# Designing a minibinder for a Moorena phosphate-binding protein

The target was the phosphate ABC transporter substrate-binding protein from Moorena.

Target sequence: MFRKVVTTIALIGILIPLWGCQNQSESQAKEVIVLGDIALNPSRKQRFQGVADYLAANLGQAGIGQGEVKIASDKETMAQWIKAGVVDLYMDSPYPAMYMVNQTGAKVILRRWKKGVAEYSTIFFARQDSGLKSLEDLKGKMLALEIPFSSSGYMFPLSHLMKAGMNPVEKGEANHQVPKNQVGYVFAGDDLNTVRWVLSKNVDAGATDSETFAGLSESQRSQLVVLAETNKFPRQVVVAAPDMDPKVLEEVKEVLMKMHKNKEGQEILQKFKKTAKFDQFPQEPKAALAQMEEYYELVQAGDK

Starting binder: EFTEDEFRQNFERFRELRDKMYDARDDDDDDDGGMSIDDIFREVFPDDPELYEYYQDPRFWRFFFRHYEFYRR

Predicted complex (target, then binder):
Amino acid sequence: MFRKVVTTIALIGILIPLWGCQNQSESQAKEVIVLGDIALNPSRKQRFQGVADYLAANLGQAGIGQGEVKIASDKETMAQWIKAGVVDLYMDSPYPAMYMVNQTGAKVILRRWKKGVAEYSTIFFARQDSGLKSLEDLKGKMLALEIPFSSSGYMFPLSHLMKAGMNPVEKGEANHQVPKNQVGYVFAGDDLNTVRWVLSKNVDAGATDSETFAGLSESQRSQLVVLAETNKFPRQVVVAAPDMDPKVLEEVKEVLMKMHKNKEGQEILQKFKKTAKFDQFPQEPKAALAQMEEYYELVQAGDK
Amino acid sequence: EFTEDEFRQNFERFRELRDKMYDARDDDDDDDGGMSIDDIFREVFPDDPELYEYYQDPRFWRFFFRHYEFYRR
């Protein structure tokens, strides 16, 4: 049933949509903290809503009483929302996080221990019987990578190769010849395919994240040798909008860092992809951020 | 063997594959009985074994990722 209140509707279709507009006239009205995520399935907001609600319940001193989640279908939209202050917090792995930093001036403020993991890397591996022993041995060889929108499956391995002067080049098929001045690569679409294709000799080497590699069966590991490992990077980070009030930012950091220390917070974090905790970078935050930025810039330059 | 004509003929199924894969890349969670990319292919192509074989074809992955221009996360 449509309610047409000509005078009251003329305002915004009207009046009641958001709660009772009376609180809007007050300078002390509670504000909303907004978490953002990028997903093609909008039900993803449920994954973040518990954390948003927890923040709101614990940020009353900052004037925040509601937590919301906004889902963008692409990274450009999320960047616009972060830059405009529509989204306050964004949490992701290093590659997409660095995109937001570079597009918006947003700040990386905390680590997130997704599934209990503080930091991870990419492992380059080959068959034990291949004669390959080091990163340099990949010259003229074919490497299987995971997918092109991954931190550990794309940015880490490609930037690592570029930093070593190894000239990675995508090939159309796994059996293409690779010149000695290149490292050829193909996408396998899946972490486990990188391993499978090495073991079946479809490619000379593979790269996958350190957690996936550590989880391989003893039968698989006994057939493989590690050629190299990248630097460690945060598994995930928390990014804050560039215009967030510094006092609010500090309270957000405090609430998040203490979240794992109480029963309610632990239950929410368990549902939040088994997040063990949020914490500060253990040493120089600038050094960790510089490494993430360096790898981001290298992979972007290789994409051209 | 992968072809662009076959991709166009099955566009909606490949779009479903893209959507499930994109959201699943953060989903190494055991709580839901986690779905591997292999499982996603079986779900999207339950009666098309020739389409399922693209999972093992580097040419398919090259075309697929270039066509969809996956967002970097």

All structures and binding outcomes here were computed, and none was measured experimentally.

## Mutant 1

Binder tyrosine 55 was changed to leucine and proline 58 to alanine. The tyrosine had touched target Asp190 and Asn193, and the proline had rested on target Val186 and Trp197.

The modelled interface improved, and this became the baseline. Leu55 kept only a backbone hydrogen bond to target Asn193, while Ala58 added target Glu173 and Ala174 to the proline's partners. Alanine may have let its helix settle closer, though neither mutation was tested alone.

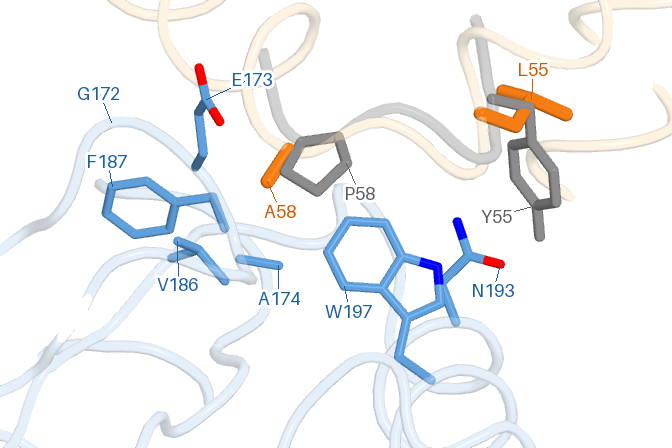
Tyrosine 55 to leucine and proline 58 to alanine near target Val186, Asn193 and Trp197, with old side chains gray, new ones orange and target residues blue. Each close-up shows one of several predicted models, with close polar atoms joined by dashes; the text goes by what most predictions agree on, which may be fewer bonds.

## Mutant 2

The binder mutations were aspartate 26 to valine, aspartate 29 to glutamine and alanine 58 to tyrosine. Asp26 had grazed target Arg44, Asp29 had paired with target Lys273, and Ala58 had sat against target Val186 and Trp197.

The mutant was predicted to bind worse. Neither loop replacement made steady contact. Tyr58 hydrogen bonded to the target's Ala174 backbone, but binder residues 59, 62 and 65 each lost some packing, perhaps because the ring displaced their helix.

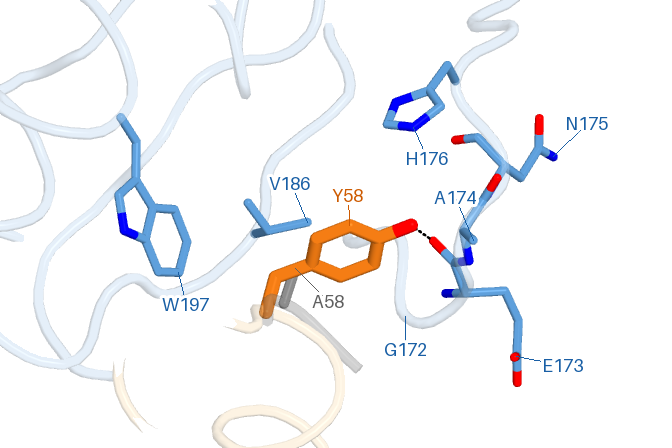
Alanine 58 to tyrosine among target Glu173, Ala174, Val186 and Trp197.

## Mutant 3

Binder aspartate 23 went to arginine, aspartate 32 to asparagine and arginine 72 to aspartate. Asp23 had hydrogen bonded to the backbone of target Leu40 and Asn41, Asp32 had no steady partner, and Arg72 had lain near the like-charged target Lys75.

The combination was computed to be unfavorable. The binder shifted, with Asp72 bonding to target residues 149 to 151 but approaching the acidic Glu146. Arg23 only brushed target Asn41, so a lost backbone anchor may have contributed.

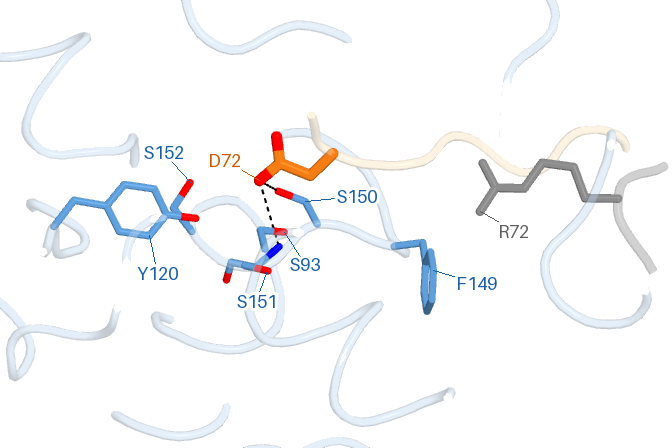
Arginine 72 to aspartate near target Phe149, Ser150 and Ser151, with the old binder laid onto the new pose.

## Mutant 4

Binder phenylalanine 11 became arginine, aspartate 30 glutamate and isoleucine 37 leucine. Only Ile37 had made steady contact, against target Asp190.

This was a better predicted binder, and all three mutations entered the baseline. Leu37 stayed on target Asp190, Glu30 just reached target Lys115, and Arg11 had no steady partner. The benefit may have been indirect, since new hydrogen bonds joined binder Tyr52 to target Arg196 and the binder's Asp26 backbone to target Lys114.

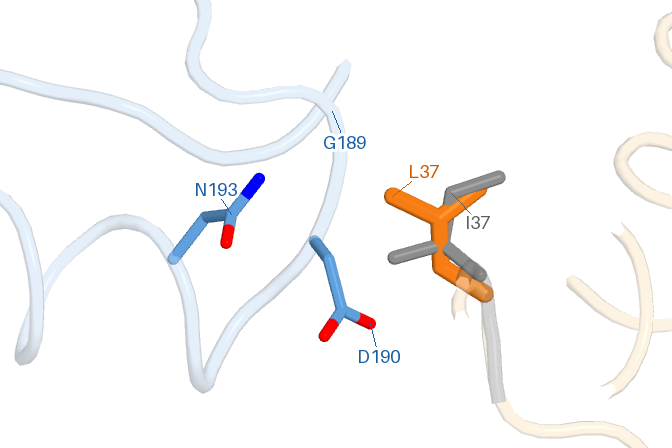
Isoleucine 37 to leucine beside target Gly189, Asp190 and Asn193.

## Mutant 5

Here binder aspartate 27 went to serine, arginine 59 to glutamine and arginine 62 to alanine. Asp27 and Arg62 had formed salt bridges with target Arg47 and Glu170, respectively, and Arg59 had lain against target Glu173.

The modelled interface deteriorated. Gln59 preserved its contact, but Ser27 and Ala62 hardly reached the target. Removing two complementary charges was the likeliest cause.

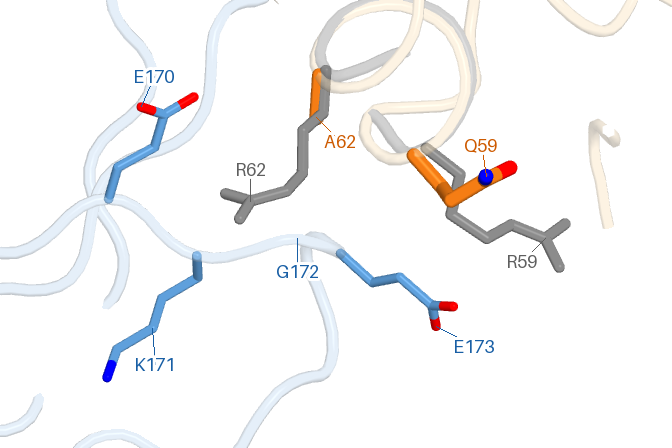
Arginine 62 to alanine and arginine 59 to glutamine along target Glu170 to Glu173.

## Mutant 6

The binder mutations were leucine 37 to tryptophan, tyrosine 52 to phenylalanine and alanine 58 to glycine. These residues had contacted target Asp190, Arg196 and the Val186/Trp197 patch, respectively.

Together they were predicted to be very harmful. No reliable binding arrangement emerged, so there were no contacts to interpret. Added bulk, a missing hydroxyl and a glycine-loosened helix were all plausible causes.

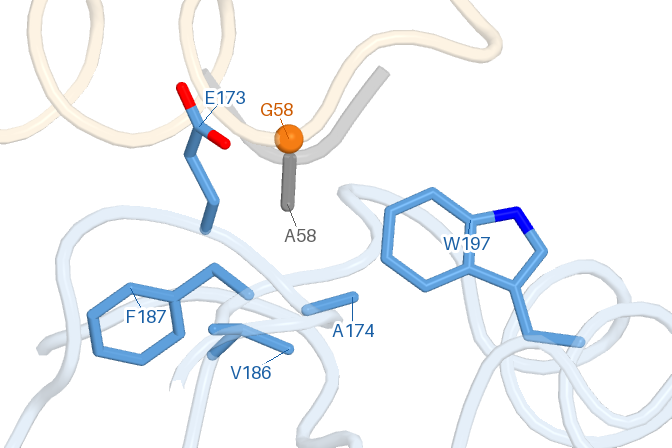
Alanine 58 to glycine near target Ala174, Val186 and Trp197.

## Mutant 7

Binder alanine 58, nestled among target Glu173, Ala174, Val186 and Trp197, was changed alone to asparagine.

Predicted binding was much worse. Asn58 kept those neighbours and even added hydrogen bonds to the backbone of target Gly172 and Ala174, although binder Tyr52 lost target Arg196. The new bonds may not have repaid the cost of burying an amide against a partly hydrophobic surface, and asparagine also suits helices less well than alanine.

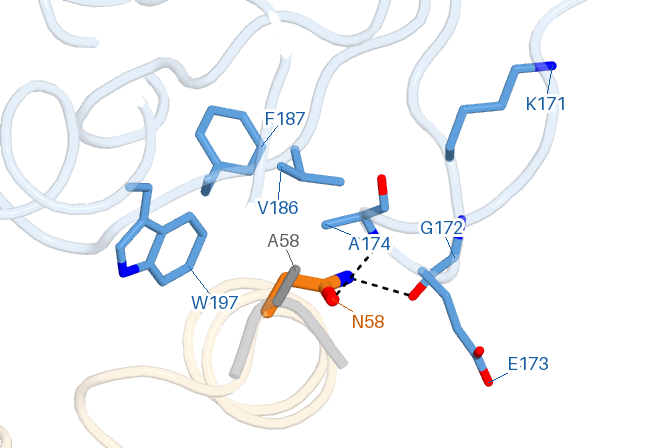
Alanine 58 to asparagine among target Gly172, Ala174, Val186 and Trp197.

## Mutant 8

Binder aspartate 38 became glutamate and phenylalanine 65 methionine. The aspartate had paired with target Arg196, and the ring had covered target Ile147, Pro148 and Phe187.

The result was a far poorer predicted binder. Glu38 lost the salt bridge despite keeping the charge, and Met65 no longer reached target Phe187. Both mutations were chemically conservative, which suggested that exact length or shape mattered at one or both sites.

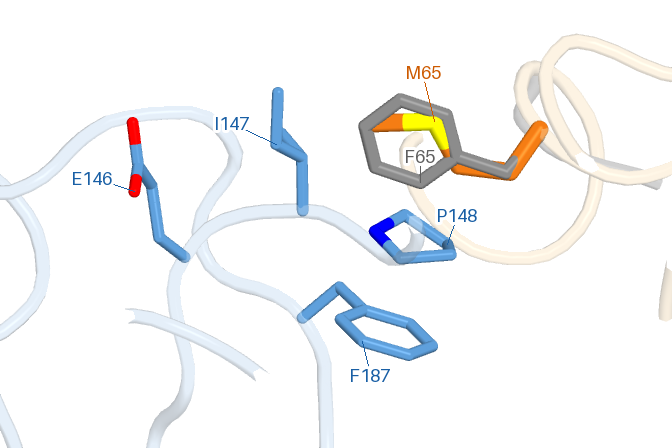
Phenylalanine 65 to methionine beside target Ile147, Pro148 and Phe187.

## Mutant 9

Binder aspartate 23 was mutated to proline. It had hydrogen bonded to the backbone of target Leu40 and Asn41, and through its own backbone to target Arg44.

The mutation was predicted to be harmful. Pro23 made no steady contact, the binder moved, and binder Asp27 lost its salt bridge to target Arg47. Proline has no carboxylate to accept those backbone bonds and may also have distorted the helix.

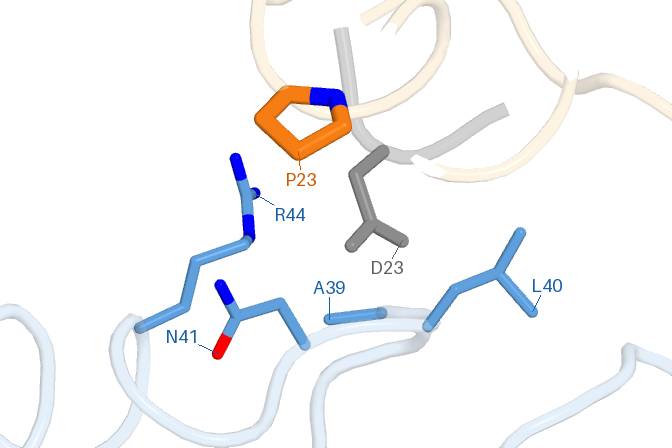
Aspartate 23 to proline near target Leu40, Asn41 and Arg44.

## Mutant 10

Binder tyrosine 22 went to phenylalanine, aspartate 27 to glutamate and alanine 58 to phenylalanine. Tyr22 had leaned on target Ile38 and Leu40, Asp27 had paired with target Arg47, and Ala58 had adjoined target Val186 and Trp197.

The modelled interface deteriorated sharply. Both new rings kept their predecessors' partners, and Glu27 switched to target Lys273. However, binder Asp38 and Tyr52 lost target Arg196, and binder Leu55 lost its bond to target Asn193. Bulk at position 58 may have disturbed that region, although the mutations could not be separated.

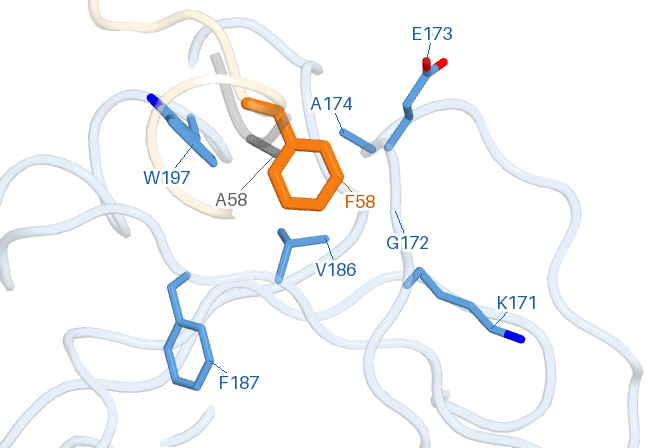
Alanine 58 to phenylalanine among target Glu173, Ala174, Val186 and Trp197.

## Mutant 11

Binder tyrosine 22, whose ring had lain across target Ile38 and Leu40, was changed to valine.

This mutation was predicted to be helpful and joined the baseline. Val22 touched only target Leu40, but binder Phe70 now reached target Ile38 and made a backbone hydrogen bond to target Lys75, while binder Arg73 met target Pro148. The smaller side chain apparently made room for the binder's C-terminal tail.

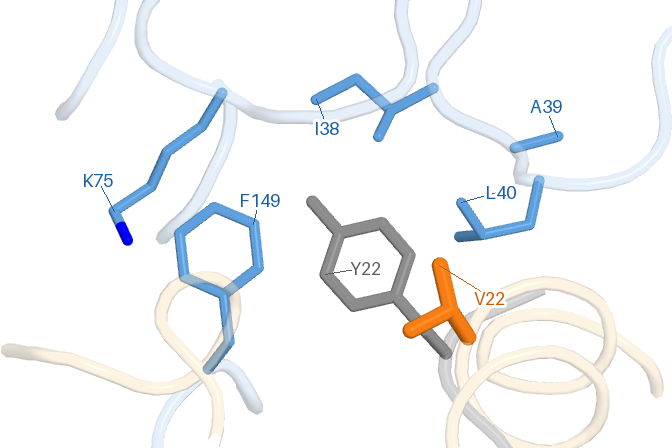
Tyrosine 22 to valine near target Ile38, Leu40 and Lys75.

## Mutant 12

Binder tryptophan 61 became phenylalanine. The indole had spanned target Phe187, Ala188, Gly189 and Trp197 and hydrogen bonded to the Ala188 backbone.

The change was computed to be strongly unfavorable. Phe61 touched the same residues but, with no ring NH, could not make the hydrogen bond. That bond probably helped position the binder, since its Tyr52 and Gln56 also lost bonds to target Arg196 and Asn193.

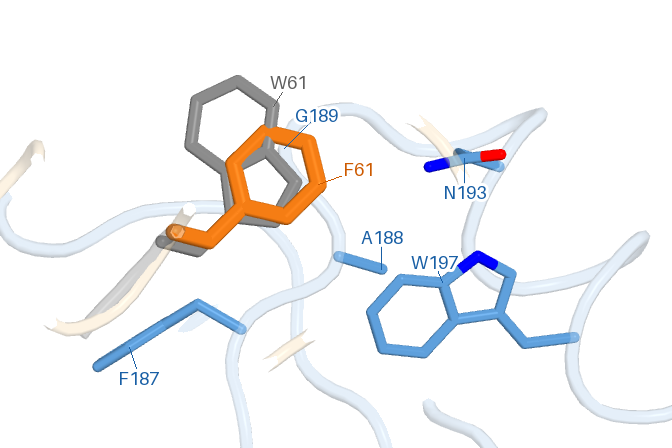
Tryptophan 61 to phenylalanine beside target Phe187, Ala188, Gly189 and Trp197.

## Mutant 13

Binder aspartate 23, bonded to the backbone of target Leu40 and Asn41, was lengthened to glutamate.

The mutant was a poorer predicted binder. Glu23 rested on target Asn41 without the hydrogen bonds, and the binder repositioned, its Arg25 trading target Asp92 for Glu146. Charge alone seemed insufficient here, the extra methylene probably putting the carboxylate out of register.

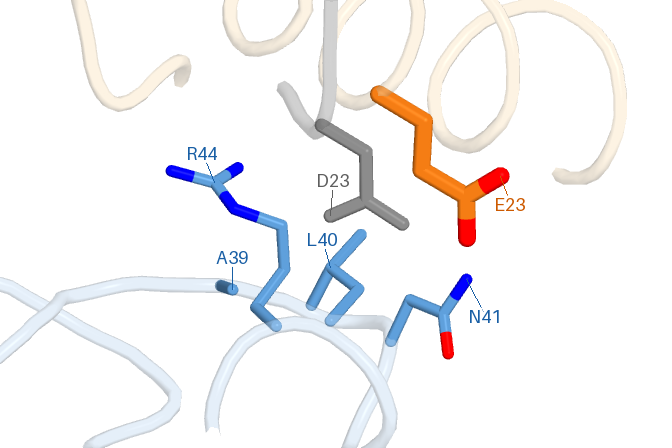
Aspartate 23 to glutamate near target Leu40, Asn41 and Arg44.

## Mutant 14

Binder glutamate 1, which had no steady target partner, was changed to glycine.

The mutation was predicted to be harmless but no help, so the baseline stood. Gly1 made no lasting contact either, consistent with a terminus outside the interface.

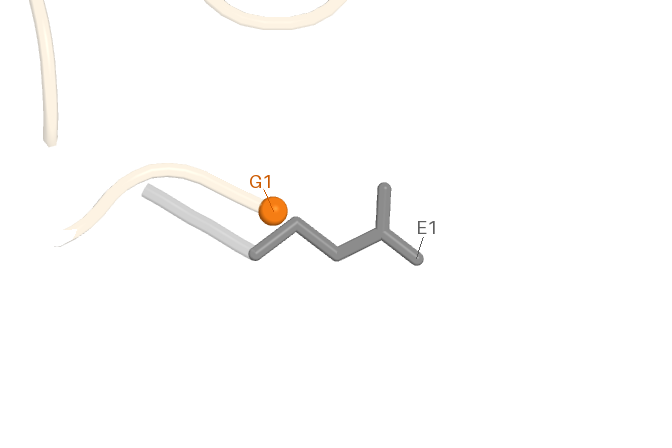
Glutamate 1 to glycine, with no target residue close enough to draw.

## Mutant 15

Binder arginine 25 went to phenylalanine, arginine 59 to serine and tryptophan 61 to phenylalanine. The arginines had contacted target Asp92 and Glu173, respectively, and Trp61 had bonded to the target's Ala188 backbone.

This set was predicted to bind worse. Phe61 again lacked the hydrogen bond, and Ser59 scarcely reached the target. Phe25 exchanged a salt bridge for packing against target Ile147, Phe149 and Ser150, which may have offset part of the loss seen with Phe61 alone.

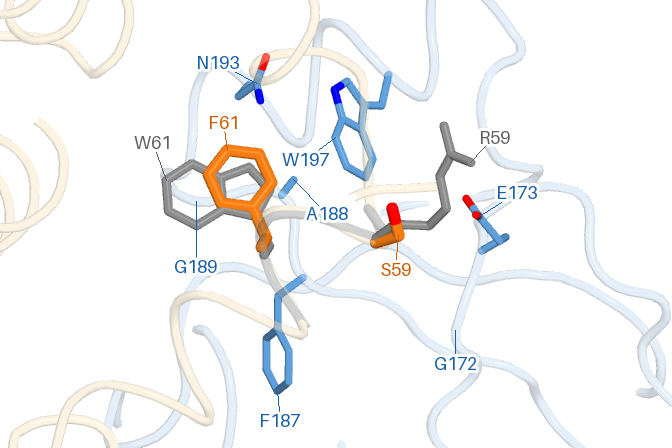
Tryptophan 61 to phenylalanine and arginine 59 to serine near target Glu173, Ala188 and Trp197.

## Mutant 16

Binder aspartate 23 to glutamate was combined with tryptophan 61 to phenylalanine. Both original side chains had hydrogen bonded to target backbone, at Leu40 and Asn41 and at Ala188, respectively.

The pair was predicted to be severely harmful. Glu23 had no steady contact and Phe61 retained only packing, so neither seemed able to compensate for the other.

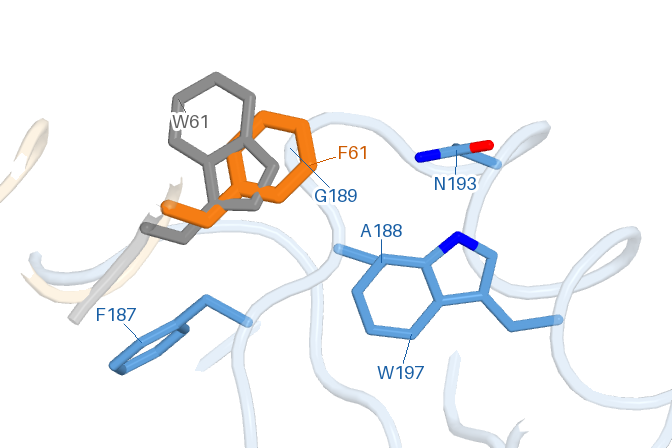
Tryptophan 61 to phenylalanine beside target Phe187, Ala188 and Trp197.

## The final design

Mutant 11 was the best overall, a far better predicted binder than the start, with a confidently modelled interface. It carried Arg11, Val22, Glu30, Leu37, Leu55 and Ala58.

Final binder: EFTEDEFRQNRERFRELRDKMVDARDDDDEDDGGMSLDDIFREVFPDDPELYEYLQDARFWRFFFRHYEFYRR

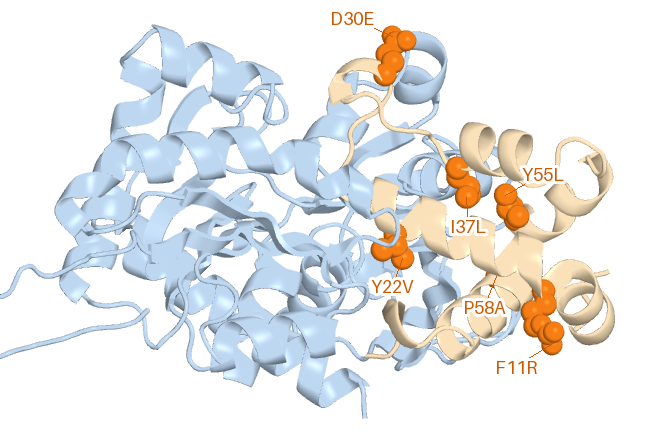
The final complex, with the target pale blue, the binder pale orange and side chains that differ from the start as orange spheres.

## What the predictions favored

The clearest preferences were for binder side chains that bonded to target backbone: a short carboxylate, Asp23, at Leu40 and Asn41, and an indole, Trp61, at Ala188. Even their close chemical relatives were predicted to bind worse.

Small nonpolar residues were favored at two binder positions. Alanine at 58 suited the target's Val186/Trp197 patch, and valine at 22 touched target Leu40 while apparently leaving Ile38 open to binder Phe70.

With less certainty, because they were mutated only in combinations, the predictions favored binder Phe65 over target Ile147, Pro148 and Phe187, and Tyr52 bonded to target Arg196. The same held for salt bridges from binder Asp27, Asp38 and Arg62 to target Arg47, Arg196 and Glu170, respectively.

The predictions argued against asparagine and probably aromatic bulk at binder position 58, against stripping paired charges, and against trading a well-placed backbone hydrogen bond for similar charge or packing alone.